# Refining a nanobody against KaiB, mutation by mutation

A tryptophan on one helix of KaiB offered a binder its broad aromatic ring, with charged side chains nearby and a strand running alongside. KaiB, the target here, is a circadian clock protein, in this case from a Deltaproteobacteria bacterium, and the binder was a nanobody. All structures and binding outcomes below were computed, not measured.

Target sequence: MEGHANGKEGHLLRMRLFVAGNQPNSRLARETLERIWQEHLRDRCVLEVVDVLEDFRPALEEKVFVAPTLVIYEASSQIRLVGSLSEPSRLLNLLGIQGEAKRA

Starting nanobody: QVQLVESGGGLVQAGGSLRLSCAASGSISNFWSMGWYRQAPGKQRELVAAITSGGSTYYADSVKGRFTLSRDNAKNTVYLQMNSLKPEDTAVYYCNVNNGTAYWGQGTQVTVSS

Predicted starting complex, target first:
């Protein structure tokens, strides 16, 4: 059920960050996502970290071929952000943070 | 390092109830989420329920209305009350804490017989 009434309880997004151990870009992605979570996401998402060096099967099933990659699950779709999250404004805009409503 | 200990699993008849608990030890300040996953034989581990540090909860559609997640902040413990259990709920249930690193318990078996 796709709802746009975000004032309702329990509209938590599921997100998975696929990483390759502590490689530099994976570390940067973790650090960036931690900051965004602290500032904006504490009650808005369930965030899972998947380390492909420990278990690659979730990445294969999701067809994630590059680490790091952030996958955001919406009711009818997925959004993928590949790389170290060097453009955090794209993530924030996708999540509706910073005040931009879809189509003013 | 965080260590997680699950308890409360077991064998139960369909329609019955179980309460799982997960006690966390070690440093878990600033966690992103705590919750429960489950894995049935031959299936991938799936998210069952999670609670954020602010107290918001998520439930998989297959368990909504039957399972209730709660947290005791003083004890760093989360509970999963599982009611109206079905054979399809049979799985190993894993506690998870995520703070940018994922920590997992060893799992507790839940078996629901018809």
């Amino acid at each position: 059920m796709e709802g746009h009434a975000n004032g309702k309880e329990g509209h938590l997004l599921r997100m998975r960050l696929f990483v390759a151990g502590n490689q530099p870009n994976s570390r940067l992605a973790r650090e960036t996502l931690e900051r965004i979570w602290q500032e904006h996401l504490r009650d808005r998402c369930v965030l899972e970290v998947v380390d492909v060096l420990e278990d690659f099967r979730p990445a294969l099933e999701e067809k994630v071929f590059v680490a790091p990659t952030l996958v955001i699950y919406e009711a009818s779709s997925q959004i993928r952000l590949v790389g170290s999250l060097s453009e955090p404004s794209r993530l924030l805009n996708l999540l509706g943070i910073q005040g931009e409503a879809k189509r003013a | 390092q965080v260590q997680l200990v699950e308890s409360g699993g077991g064998l139960v008849q369909a329609g019955g109830s179980l309460r799982l608990s997960c006690a966390a030890s070690g440093s878990i300040s600033n966690f992103w989420s705590m919750g429960w996953y489950r894995q049935a034989p031959g299936k991938q581990r799936e998210l069952v329920a999670a609670i954020t540090s602010g107290g918001s909860t998520y439930y998989a559609d297959s368990v909504k209305g039957r399972f209730t997640l709660s947290r005791d902040n003083a004890k760093n413990t989360v509970y999963l009350q599982m009611n109206s259990l079905k054979p399809e709920d049979t799985a190993v249930y894993y506690c998870n804490v995520n703070n940018g690193t994922a920590y997992w318990g060893q799992g507790t078996q839940v078996t629901v017989s018809s």

Residues are numbered sequentially along each chain, without an antibody numbering scheme. Each candidate carried mutations in the nanobody and was compared with the parent sequence, the best design up to that point.

## 1. Binder positions 30 and 56

What tryptophan in place of Asn30 and threonine in place of Ser56 did, basically, was reduce predicted binding. Asn30 had grazed target Trp37 and Gln38, and Ser56 had rested on target Leu12. Both replacements added bulk, but no reliable pose emerged to show whether that mattered.

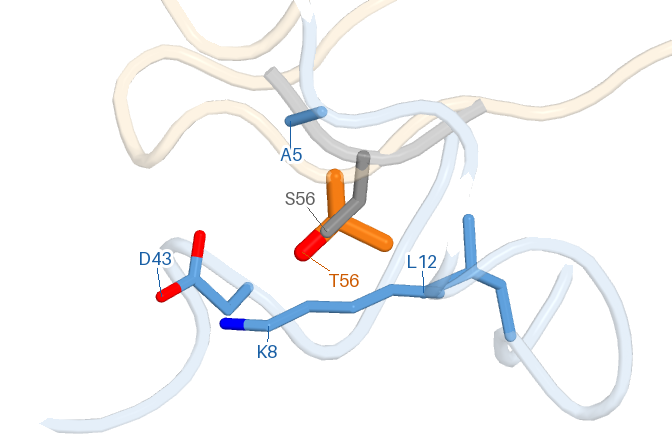
Threonine in place of Ser56 near target Leu12 and Asp43, with the old side chain gray, the new one orange and target residues blue. Throughout, dashed lines are the polar contacts of just the one model drawn; the text follows the consensus of the predictions, so the two can differ.

## 2. Binder positions 31 and 98

The variant with tyrosine in place of Phe31 and isoleucine in place of Asn98 showed poorer predicted binding. Phe31 had only brushed target Trp37, whereas Asn98 had packed against target Glu48 and Val49. Losing its polar amide may have hurt, though the candidate's placement was uncertain.

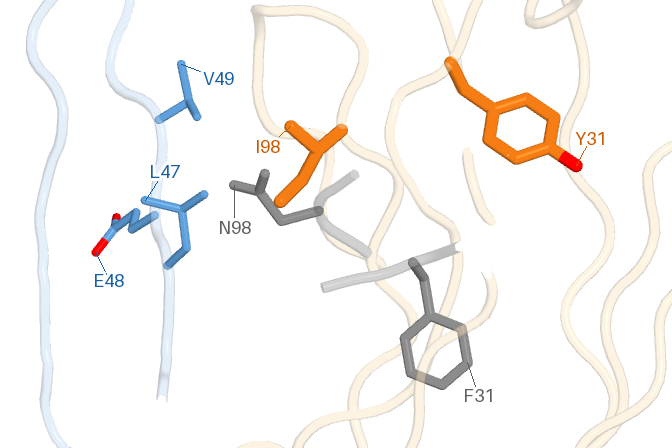
Ile98 and Tyr31, with target Leu47, Glu48 and Val49.

## 3. Binder positions 55 and 56

With lysine in place of Gly55 and glycine in place of Ser56, the complex was predicted to form about as readily. The lysine found no steady partner, even though Gly55 had bordered the target's acidic Asp43. Gly56 loosened the contact with target Leu12, and binder Asn98 left target Glu48. A new backbone hydrogen bond from binder Gly54 to target Arg42 perhaps compensated. The parent sequence stayed.

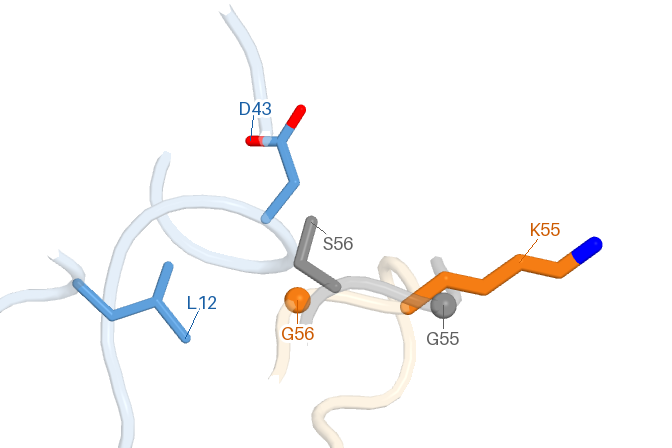
Gly56 and Lys55, with target Leu12 and Asp43.

## 4. Binder positions 32 and 53

Putting phenylalanine in place of Trp32 and glutamine in place of Ser53 boosted predicted binding. Phe32 still packed against target Glu34, Trp37, Leu47 and Val49, while giving up tryptophan's contact with Leu33 and hydrogen bond to Glu34. Gln53 lay against target Trp37, as serine had. The smaller ring may have fitted this largely hydrophobic patch better, but neither mutation was tested alone. This candidate became the parent sequence.

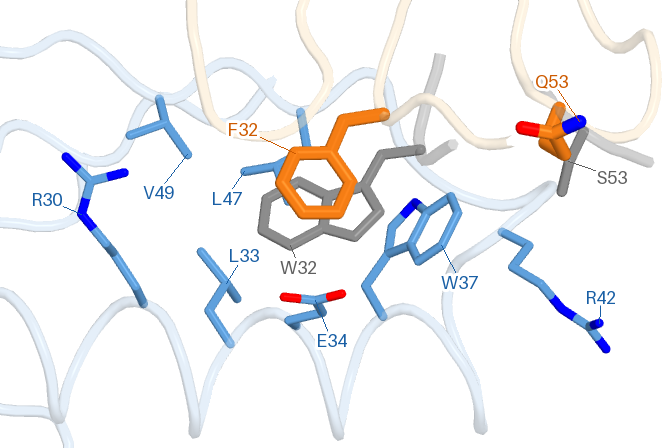
Phe32 and Gln53, with target Glu34, Trp37, Leu47 and Val49.

## 5. Binder positions 54 and 102

The variant with aspartate in place of Gly54 and glycine in place of Ala102 showed far poorer predicted binding and could not be placed reliably. Gly54's backbone had hydrogen-bonded to target Asp43, so the new aspartate may have met a like charge. Ala102 had scarcely reached target Val49.

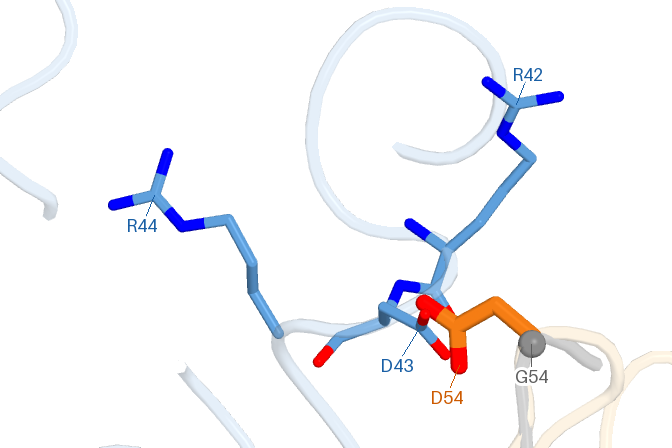
Asp54 overlaid on the parent pose, with target Arg42, Asp43 and Arg44.

## 6. Binder positions 32 and 50

Given leucine in place of Phe32 and glutamate in place of Ala50, the complex was expected to form much less readily. No convincing arrangement emerged. Leucine lacked the flat ring that had met target Trp37, and glutamate brought charge where alanine had touched the target's hydrophobic Val46. Either could have been responsible.

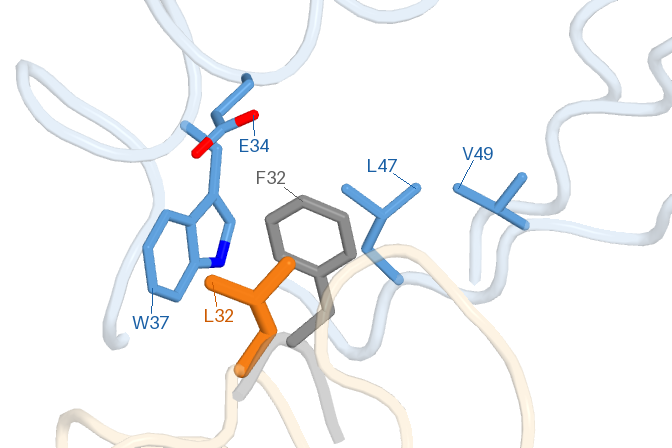
Leu32 overlaid on the parent pose, with target Glu34, Trp37, Leu47 and Val49.

## 7. Binder positions 30 and 52

What threonine in place of Asn30 and glutamate in place of Thr52 did was sharply reduce predicted binding, leaving the pose unresolved. Asn30 had only skimmed target Gln38. Thr52, however, had packed on target Leu12 and hydrogen-bonded to Asp43 and the Arg42 backbone, a setting probably unsuited to a longer, acidic side chain.

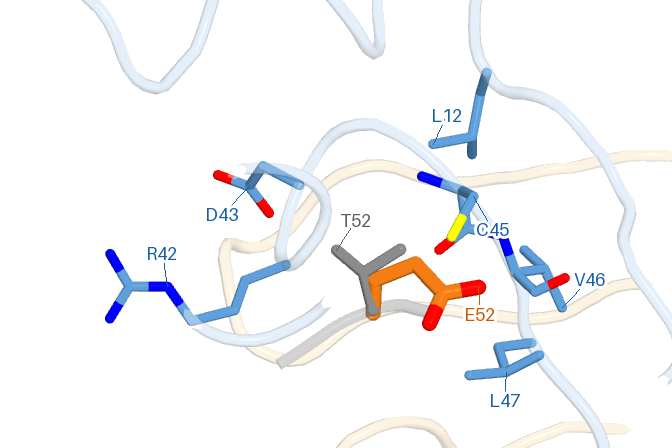
Glu52 overlaid on the parent pose, with target Leu12, Arg42 and Asp43.

## 8. Binder positions 32 and 58

The variant with glutamine in place of Phe32 and leucine in place of Tyr58 showed much poorer predicted binding, with no dependable pose. Tyr58 had covered target Leu12, Arg14 and Val46. Leucine kept that position hydrophobic, whereas glutamine put a polar group at the Trp37 patch, making it the likelier cause.

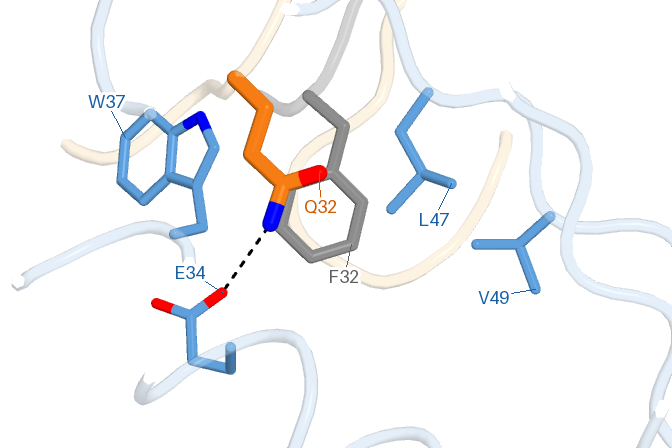
Gln32, with target Glu34, Trp37, Leu47 and Val49.

## 9. Binder positions 32 and 54

With arginine in place of Phe32 and proline in place of Gly54, the complex was predicted to form less readily. Arg32 made a salt bridge to target Glu34 and touched Trp37, but no longer covered target Leu47 and Val49. Pro54, which has no backbone NH, merely packed against target Asp43. The nanobody shifted, and its Ser33 lost a hydrogen bond to the target strand while its Asn98 gained one. The new charge pair apparently could not offset the losses.

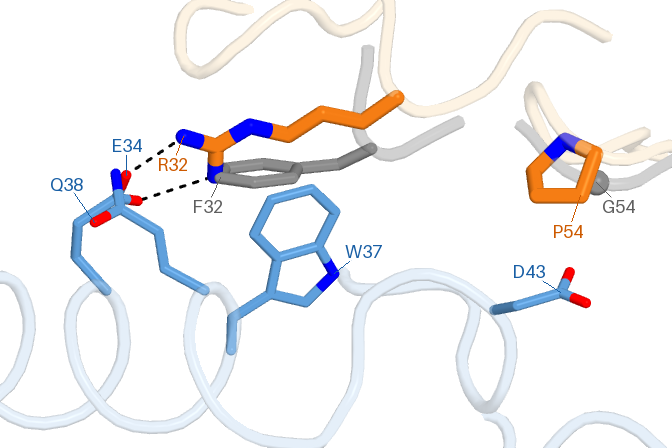
Arg32 and Pro54, with target Glu34, Trp37 and Asp43.

## 10. Binder positions 53 and 100

Lysine in place of Gln53, together with phenylalanine in place of Gly100, greatly reduced predicted binding. Gln53 had lain on target Trp37, and Gly100's backbone had hydrogen-bonded to target Arg30. A large ring might have crowded that close approach, though the model was too uncertain to tell.

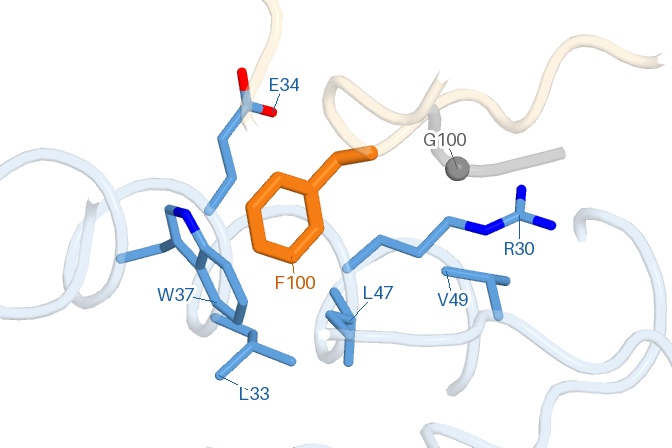
Phe100, with target Arg30, Glu34 and Val49.

## 11. Binder positions 53 and 56

The variant with arginine in place of Gln53 and histidine in place of Ser56 showed far poorer predicted binding and no trustworthy pose. The old residues had touched target Trp37 and Leu12, respectively. Positive charge near target Arg42, or extra bulk beside Leu12, could have been unfavorable.

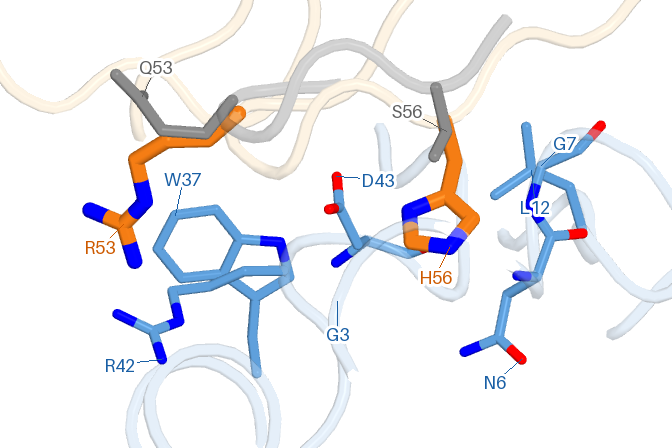
His56 and Arg53 overlaid on the parent pose, with target Leu12, Trp37 and Arg42.

## 12. Binder positions 52 and 53

With glycine in place of Thr52 and serine in place of Gln53, the complex was expected to form more readily. Gly52 surrendered threonine's hydrogen bonds and only brushed target Cys45 and Val46. The restored Ser53 hydrogen-bonded to target Arg42, as did binder Asn30. Binder Gly54 traded target Asp43 for the Arg42 backbone, and binder Phe32 gained a backbone bond to target Leu47. Smaller side chains plausibly let the main chains approach more closely. Both mutations entered the parent sequence.

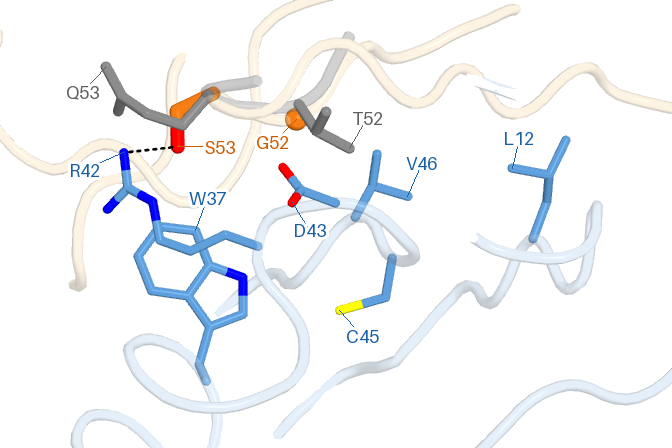
Gly52 and Ser53, with target Arg42, Cys45 and Val46.

## 13. Binder positions 57 and 58

What alanine in place of Thr57 and threonine in place of Tyr58 did was cut predicted binding steeply, leaving no credible pose. Thr57 had made only glancing contact with target Leu12. Tyr58 had packed against target Arg14 and Val46, a surface that threonine may have been too short to cover.

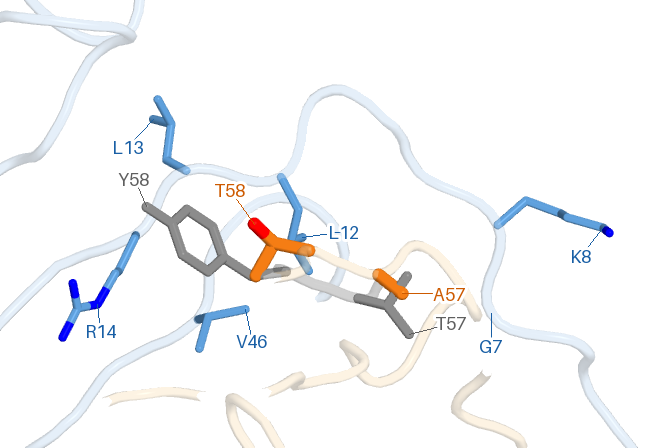
Ala57 and Thr58, with target Leu12, Arg14 and Val46.

## 14. Binder positions 31 and 32

The variant with proline in place of Phe31 and glutamate in place of Phe32 showed much poorer predicted binding and could not be positioned with confidence. Glutamate removed the ring from the Trp37 patch and probably faced repulsion from target Glu34. Proline may also have distorted the backbone beside the bond to target Leu47.

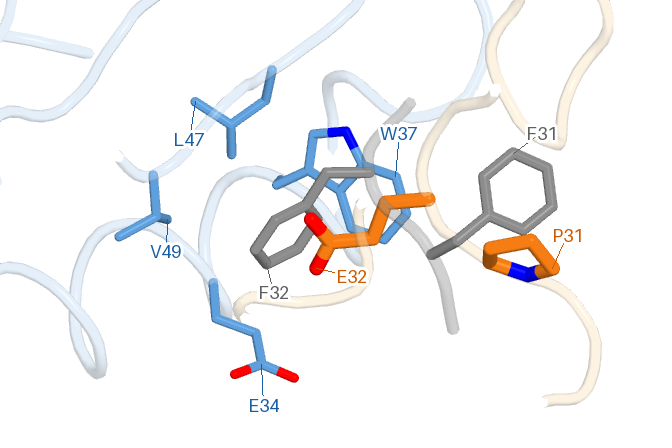
Glu32 and Pro31 overlaid on the parent pose, with target Glu34, Trp37 and Leu47.

## 15. Binder positions 30 and 53

Given leucine in place of Asn30 and glycine in place of Ser53, the complex was predicted to form far less readily, and its geometry was unclear. Both old residues had hydrogen-bonded to target Arg42. Neither replacement had a side chain able to do so, which may explain the result.

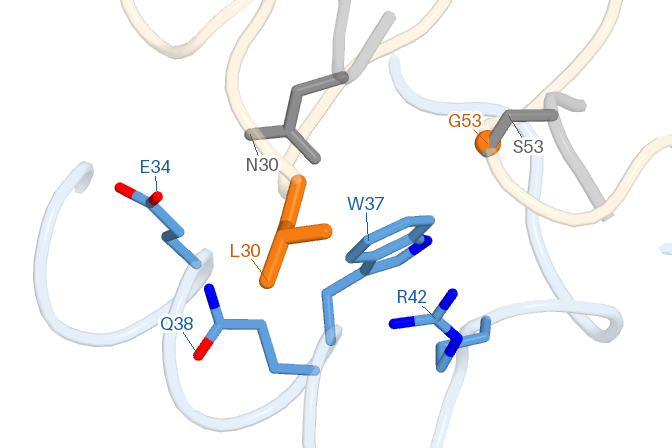
Leu30 and Gly53, with target Trp37, Gln38 and Arg42.

## 16. Binder positions 96 and 100

Introducing histidine in place of Asn96 and valine in place of Gly100 greatly weakened predicted binding, with no reliable pose. Asn96 had lightly touched target Glu48. As in candidate 10, a side chain at position 100 might have disturbed the backbone bond to target Arg30.

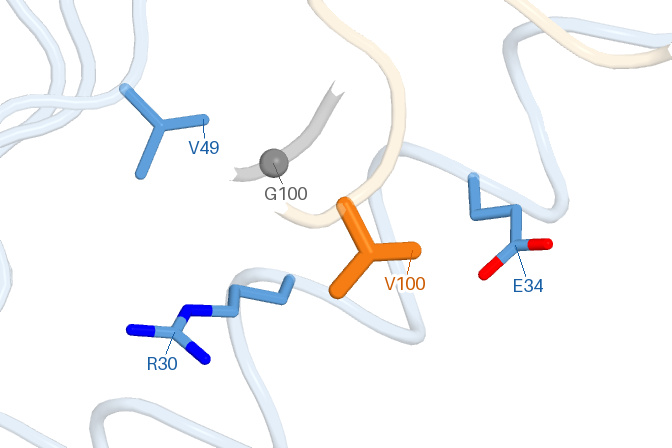
Val100, with target Arg30, Glu34 and Val49.

## 17. Binder positions 51 and 98

The variant with threonine in place of Ile51 and tyrosine in place of Asn98 showed poorer predicted binding. Position 51 remained peripheral. Asn98 had packed on target Glu48 and Val49 and hydrogen-bonded to the Val49 backbone, but tyrosine reached for target Trp37 and Leu47 instead. The nanobody moved, and its Phe32 lost the backbone bond to target Leu47, suggesting that the rings competed for one patch.

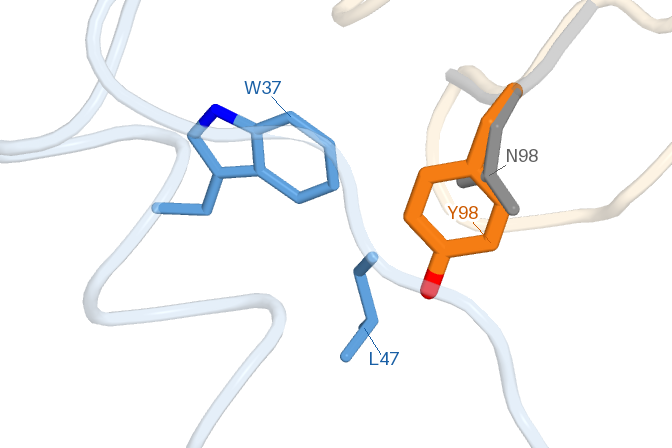
Tyr98, with target Trp37 and Leu47.

## 18. Binder positions 56 and 58

With alanine in place of Ser56 and leucine in place of Tyr58, the complex was expected to form more readily. Position 56 exchanged a hydrogen bond to the target's Asp43 backbone for packing on Arg44. Leu58 kept target Arg14 and Val46 and added Leu12. This nonpolar fit seemingly outweighed the packing lost by binder Tyr37 and Ala50. Leucine's presence here also pointed toward Gln32 as the trouble in candidate 8. Both mutations were carried forward.

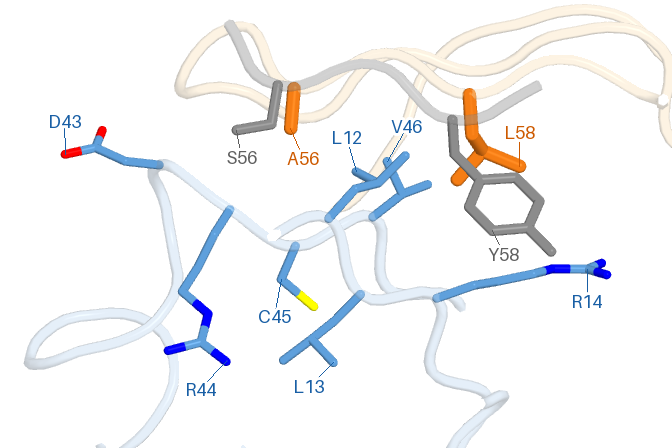
Ala56 and Leu58, with target Leu12, Arg14, Arg44 and Val46.

## 19. Binder positions 56 and 102

What serine in place of Ala56 and glutamine in place of Ala102 did was reduce predicted binding sharply. Ser56 left target Arg44 to hydrogen-bond with Asp43, and Gln102 reached target Val49, where alanine had held no steady contact. But the pose shifted: binder Phe32 lost Val49, and binder Ser33 and Tyr37 lost hydrogen bonds to target Leu47 and Glu48. Since earlier parent sequences had carried Ser56, glutamine was the stronger suspect, though unproven.

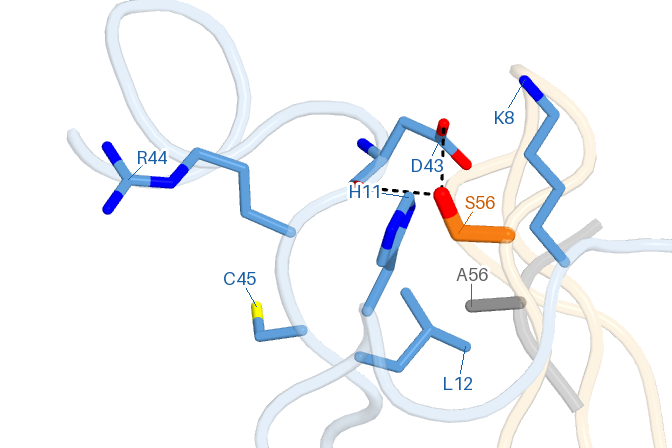
Ser56, with target Leu12, Asp43 and Arg44.

## The resulting design

Candidate 18 was the best overall, with a confidently modelled interface and far better predicted binding than the start. It differed from the starting nanobody by Phe32, Gly52, Ala56 and Leu58.

Final nanobody: QVQLVESGGGLVQAGGSLRLSCAASGSISNFFSMGWYRQAPGKQRELVAAIGSGGATLYADSVKGRFTLSRDNAKNTVYLQMNSLKPEDTAVYYCNVNNGTAYWGQGTQVTVSS

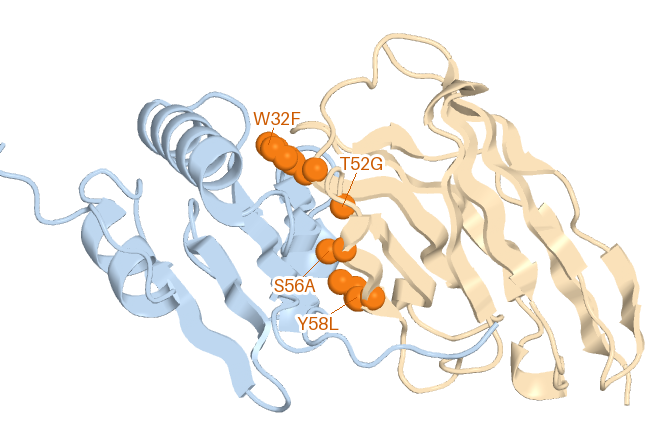
The final complex, with KaiB pale blue, the nanobody pale orange and side chains that differ from the start as orange spheres.

The predictions favored an aromatic ring at binder position 32, preferably phenylalanine, against target Glu34, Trp37, Leu47 and Val49. They also favored hydrogen bonds along the target strand, from binder Phe32's backbone and Ser33 to Leu47, binder Tyr37 to Glu48, and binder Asn98 to Val49. Small residues at binder positions 52 to 56 suited the target's Arg42 to Arg44 loop, leucine at 58 suited target Leu12, Arg14 and Val46, and glycine at 100 suited target Arg30.

Because mutations came in pairs, individual effects remained inferences. Still, the predictions argued against nonaromatic residues at binder position 32, acids near target Asp43, positive charge at 53, bulky replacements at 98 or 100, and new contacts gained at the expense of the hold on the target strand.